The target was YbeY, a bacterial endoribonuclease involved in ribosomal RNA maturation. Its site combined a stretch of helix, a set of strands and adjoining loops, with hydrophobic patches lying among charged side chains.

Target sequence: MKEPDLSVHCRVELSDPGWQVDSKALVVLVARIARLIQPEIMAIPGVRHAVAISCYFVPGSQMRELNRDHRGSDSITDMLSFPLGYAAPGTGWVLGDIVICMDAVEGKAISSGNELDDQLAFSLVHSLLHLVGFDHTLEHDRALMEHREEVVFATIAQGHCSHVARRPA

The starting design was a 68-residue minibinder: MNLAEIYARIFKRFVEAAISYLEEGDTEKSKIFLKLAEKALKFLKKLLDYEEVKEPRKEVKKLRKIFE

In silico complex, binder last:
């Protein structure tokens, strides 16, 4: 019998006026990634077959404050992950929260020579793998995690639809 | 959504996680999330006045008392 696909509840909160985000497309992308890493999610002790993920888009100034407060780094980063991993009545399994700064994602895309949508997708793969790795032995195998990132990202088609655009002034 | 609202949501998530693990008998994970909630509350106190953090303070105090 084939295992049913993971039920994914993704919430998107838009708090960066400099960017337009296609929330429906982003929810689809996050769900695709989560289903590709379903074996890792389902290995979490006590996990439910329904998971919740929240994504918050913030400006660089807020990301800098969050990064300083939570990682001790006075800099802007593309994503901050908050692994949670708990059961919530009516929701299922709260996997975690991701805070996203599109200015930093764009900067990373430019420096890496990647299309913006590809860079966003790769950063999300990394963040979601981080969310599931927090509840397991992270020291187990960083090389294995990096390989898993590459495989998952390669499975997701590169730069085929726009999820984000810089908002016109 | 401003920084205070972000921290308030992070705080609420950490408190919920601490309660969930406490109810399941995992006191070690519950304590970890309580410490994270306390850290988030510290940053909320920098951004909000006393009346705005009164209820978050009470929530943390209740949880801390369980482990004392």
């Amino acid at each position: 019998m084939k295992e049913p696909d993971l039920s994914v509840h993704c919430r998107v909160e838009l708090s960066d006026p400099g960017w337009q985000v296609d929330s429906k497309a982003l929810v689809v992308l996050v769900a695709r990634i989560a289903r590709l890493i379903q074996p890792e999610i389902m290995a979490i002790p006590g996990v439910r077959h329904a998971v919740a993920i929240s994504c918050y888009f913030v400006p660089g100034s807020q990301m800098r404050e969050l990064n300083r407060d939570h990682r001790g780094s006075d800099s802007i980063t593309d994503m901050l992950s908050f692994p949670l991993g708990y059961a919530a009545p009516g929701t299922g399994w709260v996997l975690g929260d991701i805070v996203i700064c599109m200015d930093a994602v764009e900067g990373k895309a430019i420096s890496s020579g990647n299309e913006l949508d590809d860079q966003l997708a790769f950063s999300l793969v990394h963040s979601l793998l981080h969310l599931v790795g927090f509840d397991h032995t992270l020291e187990h195998d960083r090389a294995l995690m990096e390989h898993r990132e590459e495989v998952v990202f390669a499975t997701i088609a590169q730069g085929h639809c726009s999820h984000v655009a810089r908002r016109p002034a | 959504m401003n920084l205070a609202e972000i921290y308030a949501r992070i705080f609420k998530r950490f408190v919920e996680a601490a309660i969930s693990y406490l109810e399941e008998g995992d006191t070690e994970k519950s304590k970890i999330f309580l410490k994270l909630a306390e850290k988030a509350l510290k940053f909320l106190k920098k951004l909000l006045d006393y009346e705005e953090v009164k209820e978050p303070r009470k929530e943390v105090k209740k949880l801390r008392k369980i482990f004392e």

All structures and binding changes here were computed by modelling each variant with the target, and none was measured.

The binder's first helix supplied most of the starting interface, running from target Tyr56 and Leu66 past Phe82 to Leu84 and Tyr86. Its second helix added contacts at target Asp69 and Leu84. Each mutant was compared with the parent sequence, meaning the best design up to that point.

In simulations of the complex, the mutant combining Tyr7→Leu, Tyr21→Phe and Phe43→Tyr was predicted to bind less favorably than the parent sequence. On the first helix, Leu7 gave up tyrosine's hydrogen bond to target Asp69, and Phe21 lost the one to the target's Gly85 backbone. On the second, Tyr43 left target Asp69 for Leu66 and Phe82, and the pose shifted. The added hydrophobic packing apparently did not repay these losses.

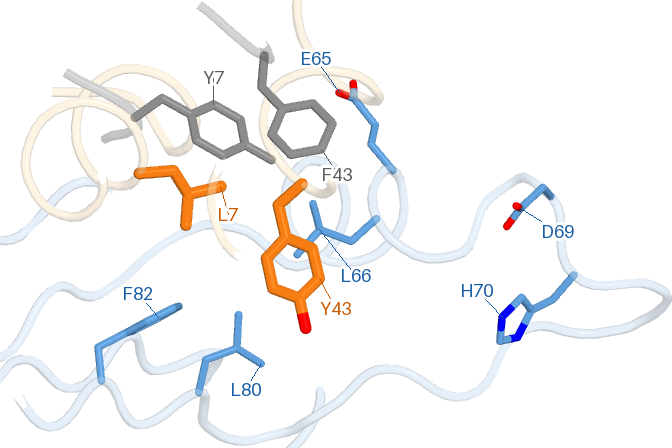
Tyr7→Leu and Phe43→Tyr near target Leu66, Asp69 and Phe82, with old side chains gray, new ones orange and target residues blue. Throughout, dashed lines are the polar contacts of just the one model drawn; the discussion ignores those that don't recur across predictions.

For predicted binding, Tyr7→Asp with Arg9→Lys and Ser20→Gly was severely detrimental. No reliable complex emerged. Asp7 would have set a negative charge beside target Asp69, a plausible source of repulsion. The other replacements put at risk Arg9's salt bridge to target Glu13 and Ser20's hydrogen bond to the target's Ala87 backbone.

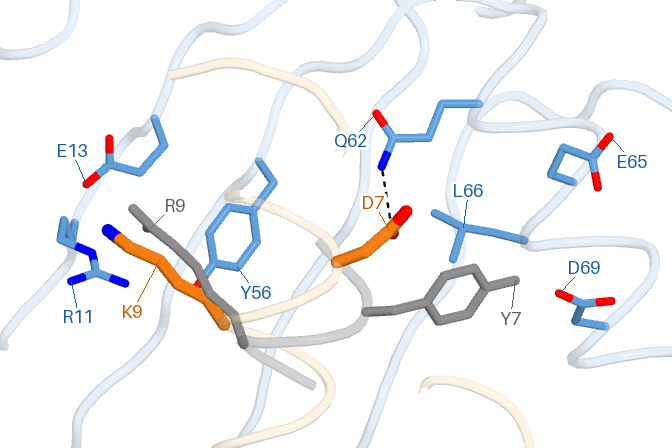
Arg9→Lys and Tyr7→Asp, with target Arg11, Glu13, Tyr56, Leu66 and Asp69.

Glu16→Leu with Phe43→Asn was expected to make a far looser binder, one the model could not place with confidence. Binder Glu16 had both packed against and hydrogen-bonded to target Tyr86, and a leucine side chain cannot hydrogen-bond. Asn43 also removed the ring that had rested on target Asp69.

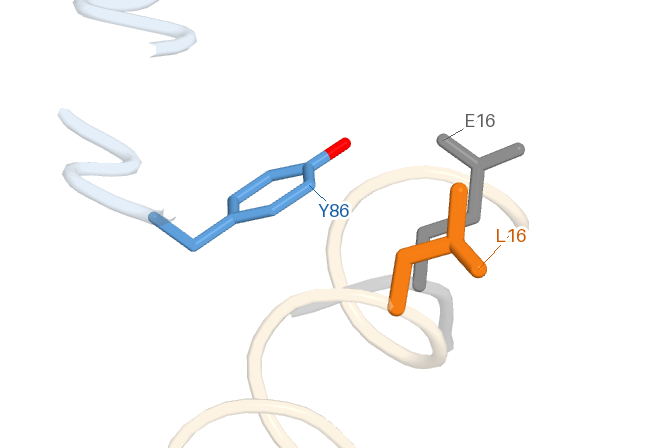
Glu16→Leu beside target Tyr86.

Pairing Glu16→Leu with Phe43→Glu was predicted to weaken binding greatly as well. The pose was again uncertain. Glu43 may have repelled target Asp69, but the shared Leu16 and the missing ring were equally possible causes.

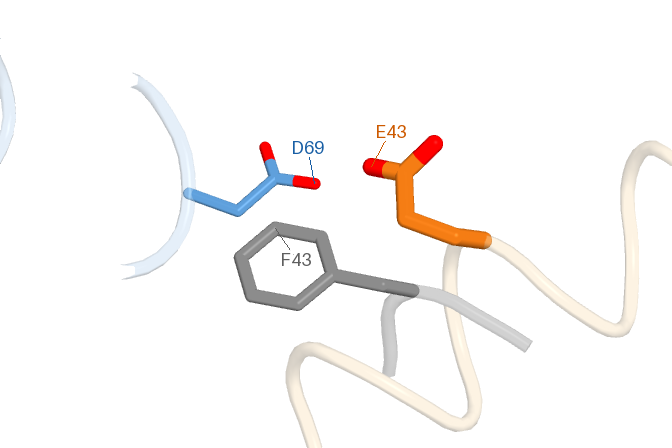
Phe43→Glu beside target Asp69.

With Ile6→Leu and Ala17→Gly, what the model predicted was tighter binding. Binder Ile6 had packed against target Leu66, while Leu6 also reached Tyr56 and Val99. Gly17 only grazed target Tyr86, where alanine had packed, but binder Phe33 now met that ring and Arg13 gained a backbone hydrogen bond with the same residue. Removing the methyl group may have let Tyr86 settle closer. This mutant became the parent sequence.

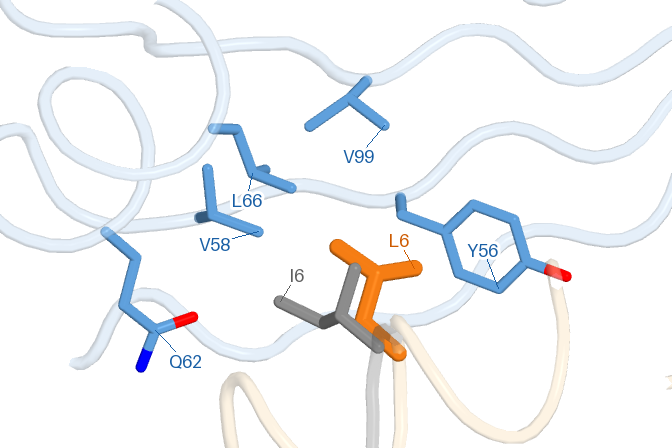
Ile6→Leu among target Tyr56, Val58, Leu66 and Val99.

The takeaway for Met1→Arg with Glu16→Leu was that predicted binding deteriorated sharply. Neither new side chain could be placed reliably. Met1, at the binder's tip, had lain against target Tyr56, where a charge might fit poorly. Leu16 had now accompanied a large loss with different partners, casting suspicion on the missing hydrogen bond to target Tyr86.

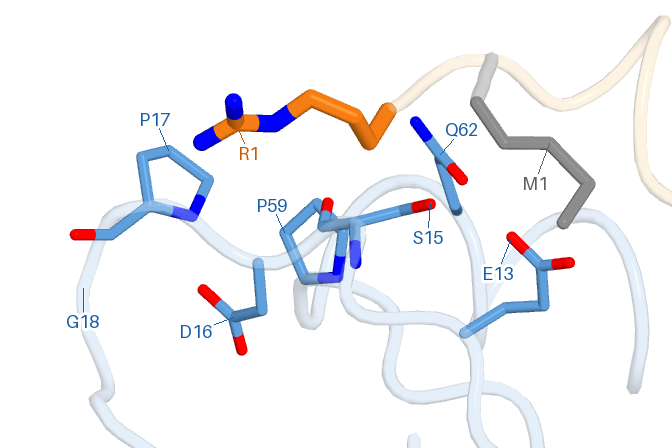
Met1→Arg, laid onto the earlier pose, near target Glu13, Ser15 and Asp16.

In simulations, the mutant carrying Gly17→Val, Ser20→Thr and Phe43→Leu was predicted to bind far less favorably, with no dependable pose. Binder positions 17 and 20 both faced target Tyr86, so branched side chains there could have crowded its ring. Leu43 also removed the aromatic contact with target Asp69.

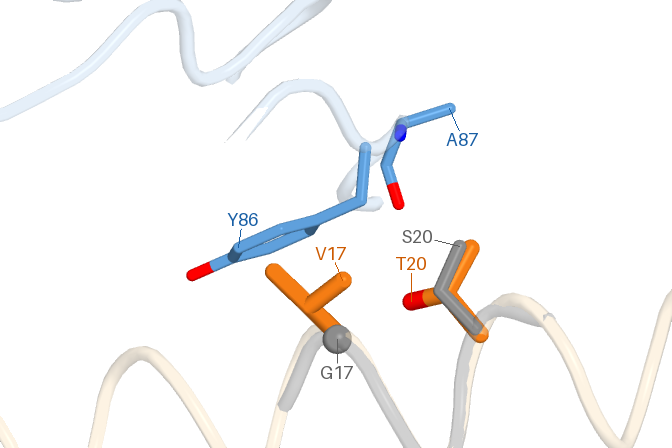
Ser20→Thr and Gly17→Val, laid onto the earlier pose, beside target Tyr86 and Ala87.

Leu6→Glu with Tyr21→Phe was strongly detrimental to modelled binding, and left the arrangement unresolved. Glu6 would have put a charge into the hydrophobic patch of target Tyr56, Leu66 and Val99, which is usually costly. Phe21 lacked the hydroxyl that had bonded to target Gly85.

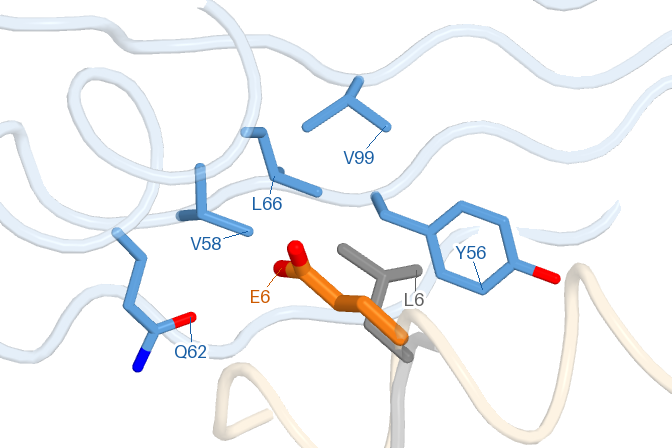
Leu6→Glu, laid onto the earlier pose, among target Tyr56, Leu66 and Val99.

Met1→Ile, Phe14→Met and Glu24→Thr together were expected to make a looser binder. Ile1 kept the backbone hydrogen bond to target Ser15 and the packing on Tyr56, and Met14 still met target Leu84. Thr24 lost only glancing contacts with target Arg48 and Ala87. These small differences did not clearly explain the decline.

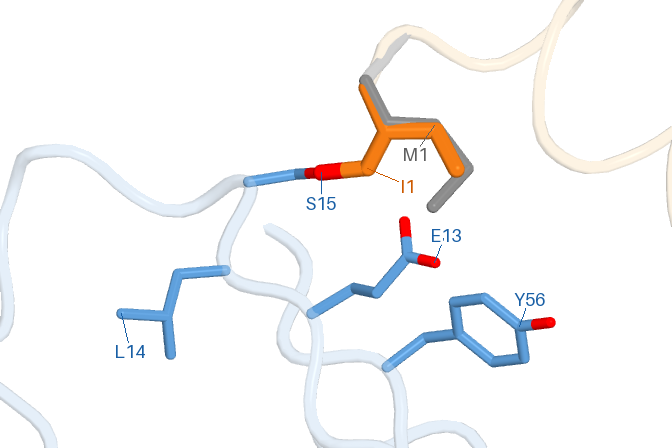
Met1→Ile near target Glu13, Ser15 and Tyr56.

Gly17→Ile with Tyr21→Trp weakened predicted binding drastically. The model found no convincing fit. Both replacements added bulk beside target Tyr86, and tryptophan also displaced the hydroxyl bonded to target Gly85, so crowding was a reasonable inference.

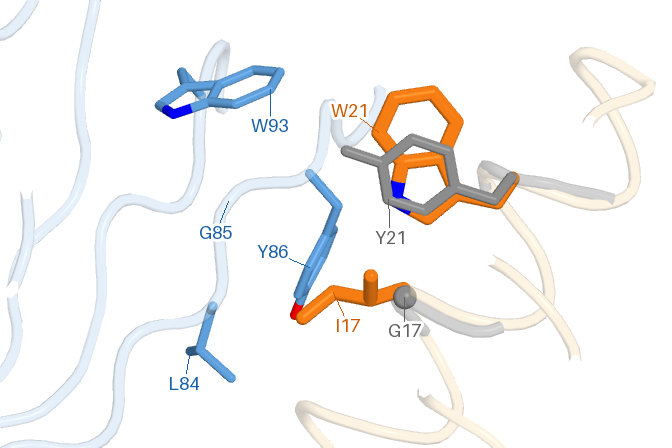
Tyr21→Trp and Gly17→Ile, laid onto the earlier pose, near target Leu84, Gly85, Tyr86 and Trp93.

When Leu6→Met and Phe33→Leu were introduced, the model predicted much looser binding and gave no trustworthy pose. Binder Phe33 had reached from the second helix to target Leu84 and Tyr86, a span leucine might not cover. The more flexible Met6 may also have suited the patch around target Leu66 less well. Keeping both positions hydrophobic was not enough.

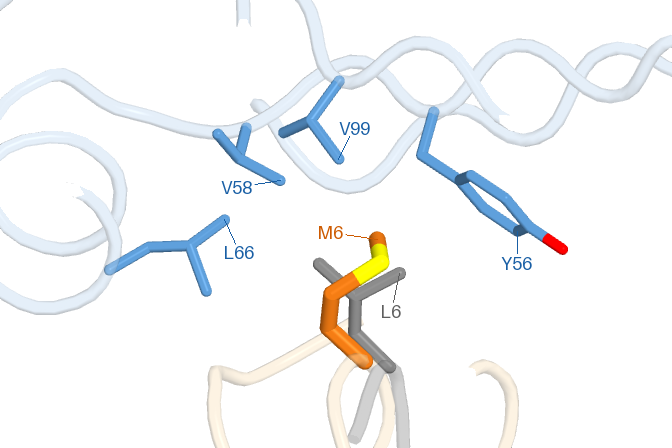
Leu6→Met among target Tyr56, Val58, Leu66 and Val99.

The takeaway for Phe14→Tyr with Lys46→Arg was that computed binding improved. Tyr14 packed on target Leu84 just as phenylalanine had. On the second helix, Lys46 had hardly reached target Asp69, whereas Arg46 formed salt bridges with Glu65 and Asp69, despite the target's nearby Arg68. Arginine's broad charged group plausibly suited this acidic edge, though its effect was not isolated. Both replacements entered the parent sequence.

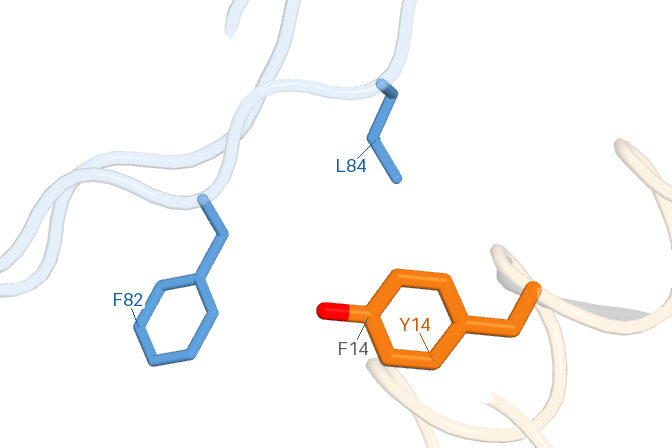
Phe14→Tyr beside target Phe82 and Leu84.

In the simulated complex, the mutant with Met1→Phe, Asn2→Glu and Tyr14→Phe was predicted to bind far less favorably. Phe1 kept methionine's contacts and added packing on target Glu13 and Ser15, Glu2 stayed peripheral, and Phe14 still lay on target Leu84. The contacts offered no explanation for so large a drop.

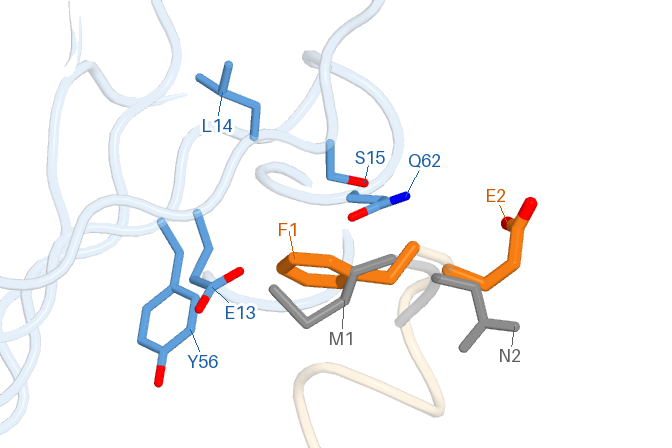
Met1→Phe and Asn2→Glu near target Glu13, Ser15, Tyr56 and Gln62.

For predicted binding, Leu6→Ile with Tyr7→Gln and Tyr21→Leu was beneficial. Gln7 kept the packing on target Leu66 and the hydrogen bond to Asp69, and added one to His70. A neutral hydrogen-bond donor seemed to suit this spot, consistent with the earlier losses involving leucine and aspartate. Ile6 drew back to target Leu66 alone. Leu21 stayed on target Tyr86 and gave up Gly85, while binder Lys29 took up hydrogen bonds to the target's Leu84 and Gly85 backbone. Although Arg46 lost its bridge to target Glu65, this mutant became the parent sequence.

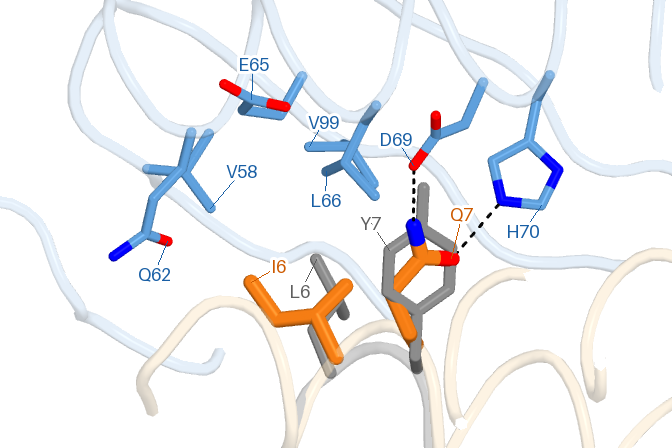
Tyr7→Gln and Leu6→Ile near target Leu66, Asp69, His70 and Val99.

Ile6→Leu, Leu21→Tyr and Glu24→Lys were expected to leave the binder neither tighter nor looser. Leu6 regained target Tyr56, and Tyr21 recovered its bond to target Gly85 as binder Lys29 let go. Lys24 forfeited the salt bridge that Glu24 had been making with target Arg48. The gains and losses may have cancelled, and the parent sequence was retained. Since this mutant kept Gln7, glutamine looked the likelier source of the preceding gain.

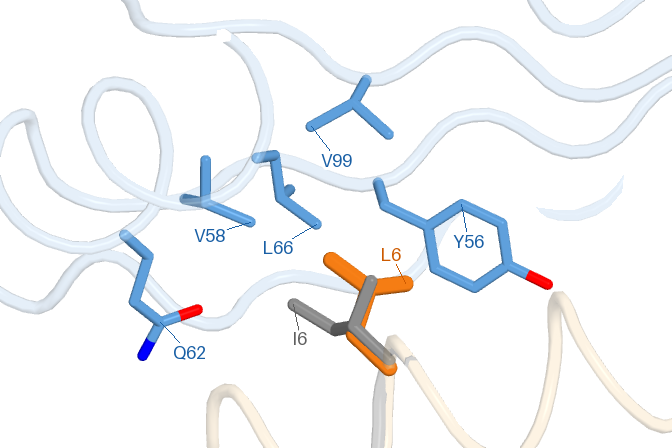
Ile6→Leu with target Tyr56, Val58, Leu66 and Val99.

Lys42→Glu with Asp49→Asn left modelled binding essentially unchanged. These binder positions, in the second helix and the following loop, made no lasting target contact before or after, which probably explained why their charges mattered so little. Neither replacement was kept.

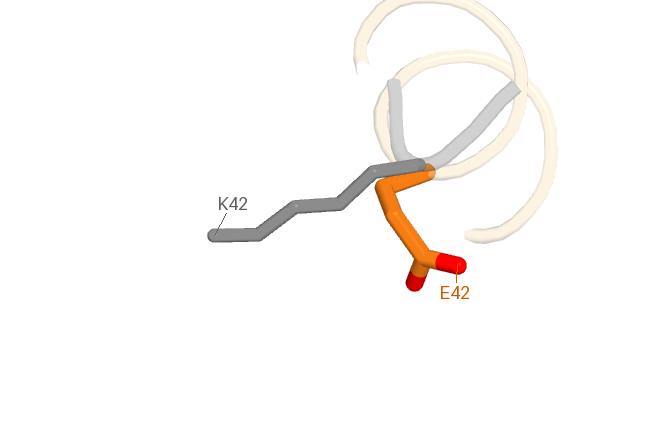
Lys42→Glu, with no target residue close enough to be drawn.

On introducing Ile10→Thr, Arg13→Val and Gly17→Val, what the model predicted was far looser binding, without a credible pose. Binder Ile10 had packed against target His70 and Phe82. Arg13 had formed a salt bridge with target Asp97 and a hydrogen bond with Ser54, neither of which valine could supply. Val17 again risked crowding target Tyr86, so several causes were possible.

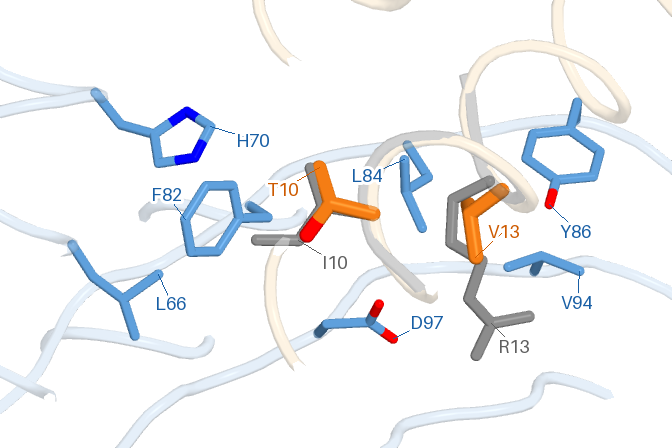
Arg13→Val and Ile10→Thr, laid onto the earlier pose, near target His70, Phe82, Leu84 and Asp97.

The best design overall therefore carried Tyr7→Gln, Phe14→Tyr, Ala17→Gly, Tyr21→Leu and Lys46→Arg. It had a confidently modelled interface and was predicted to bind far better than the start.

Final sequence: MNLAEIQARIFKRYVEGAISLLEEGDTEKSKIFLKLAEKALKFLKRLLDYEEVKEPRKEVKKLRKIFE

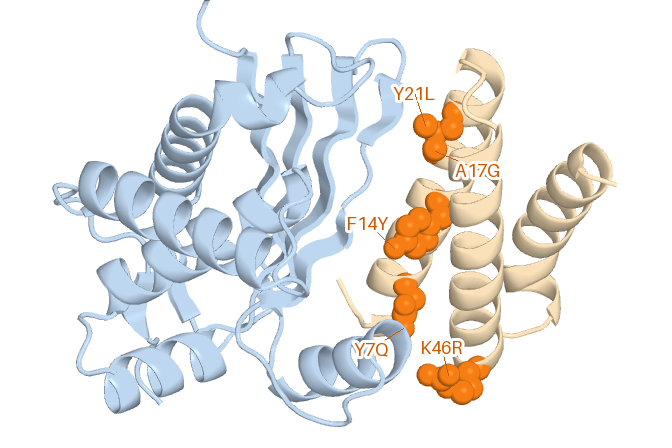
The final complex, with the target pale blue, the binder pale orange and side chains differing from the start as orange spheres.

Because replacements always came in groups, the lessons for individual positions remained inferences. The predictions favored a hydrophobic strip on the binder: Met1 against target Tyr56, isoleucine or leucine at position 6 against Leu66, Ile10 against Phe82, and aromatic rings at 14 and 33 against Leu84. Around target Tyr86 they favored a tiny residue at 17, hydrogen-bonding Glu16 and Ser20, and leucine or tyrosine at 21. They also favored binder Arg13 for target Asp97, with Gln7, Phe43 and Arg46 gathered around target Asp69. They disfavored acidic side chains at binder positions 6, 7 and 43, bulk at 17, leucine at 16, and the loss of Arg13, Phe33 or Phe43.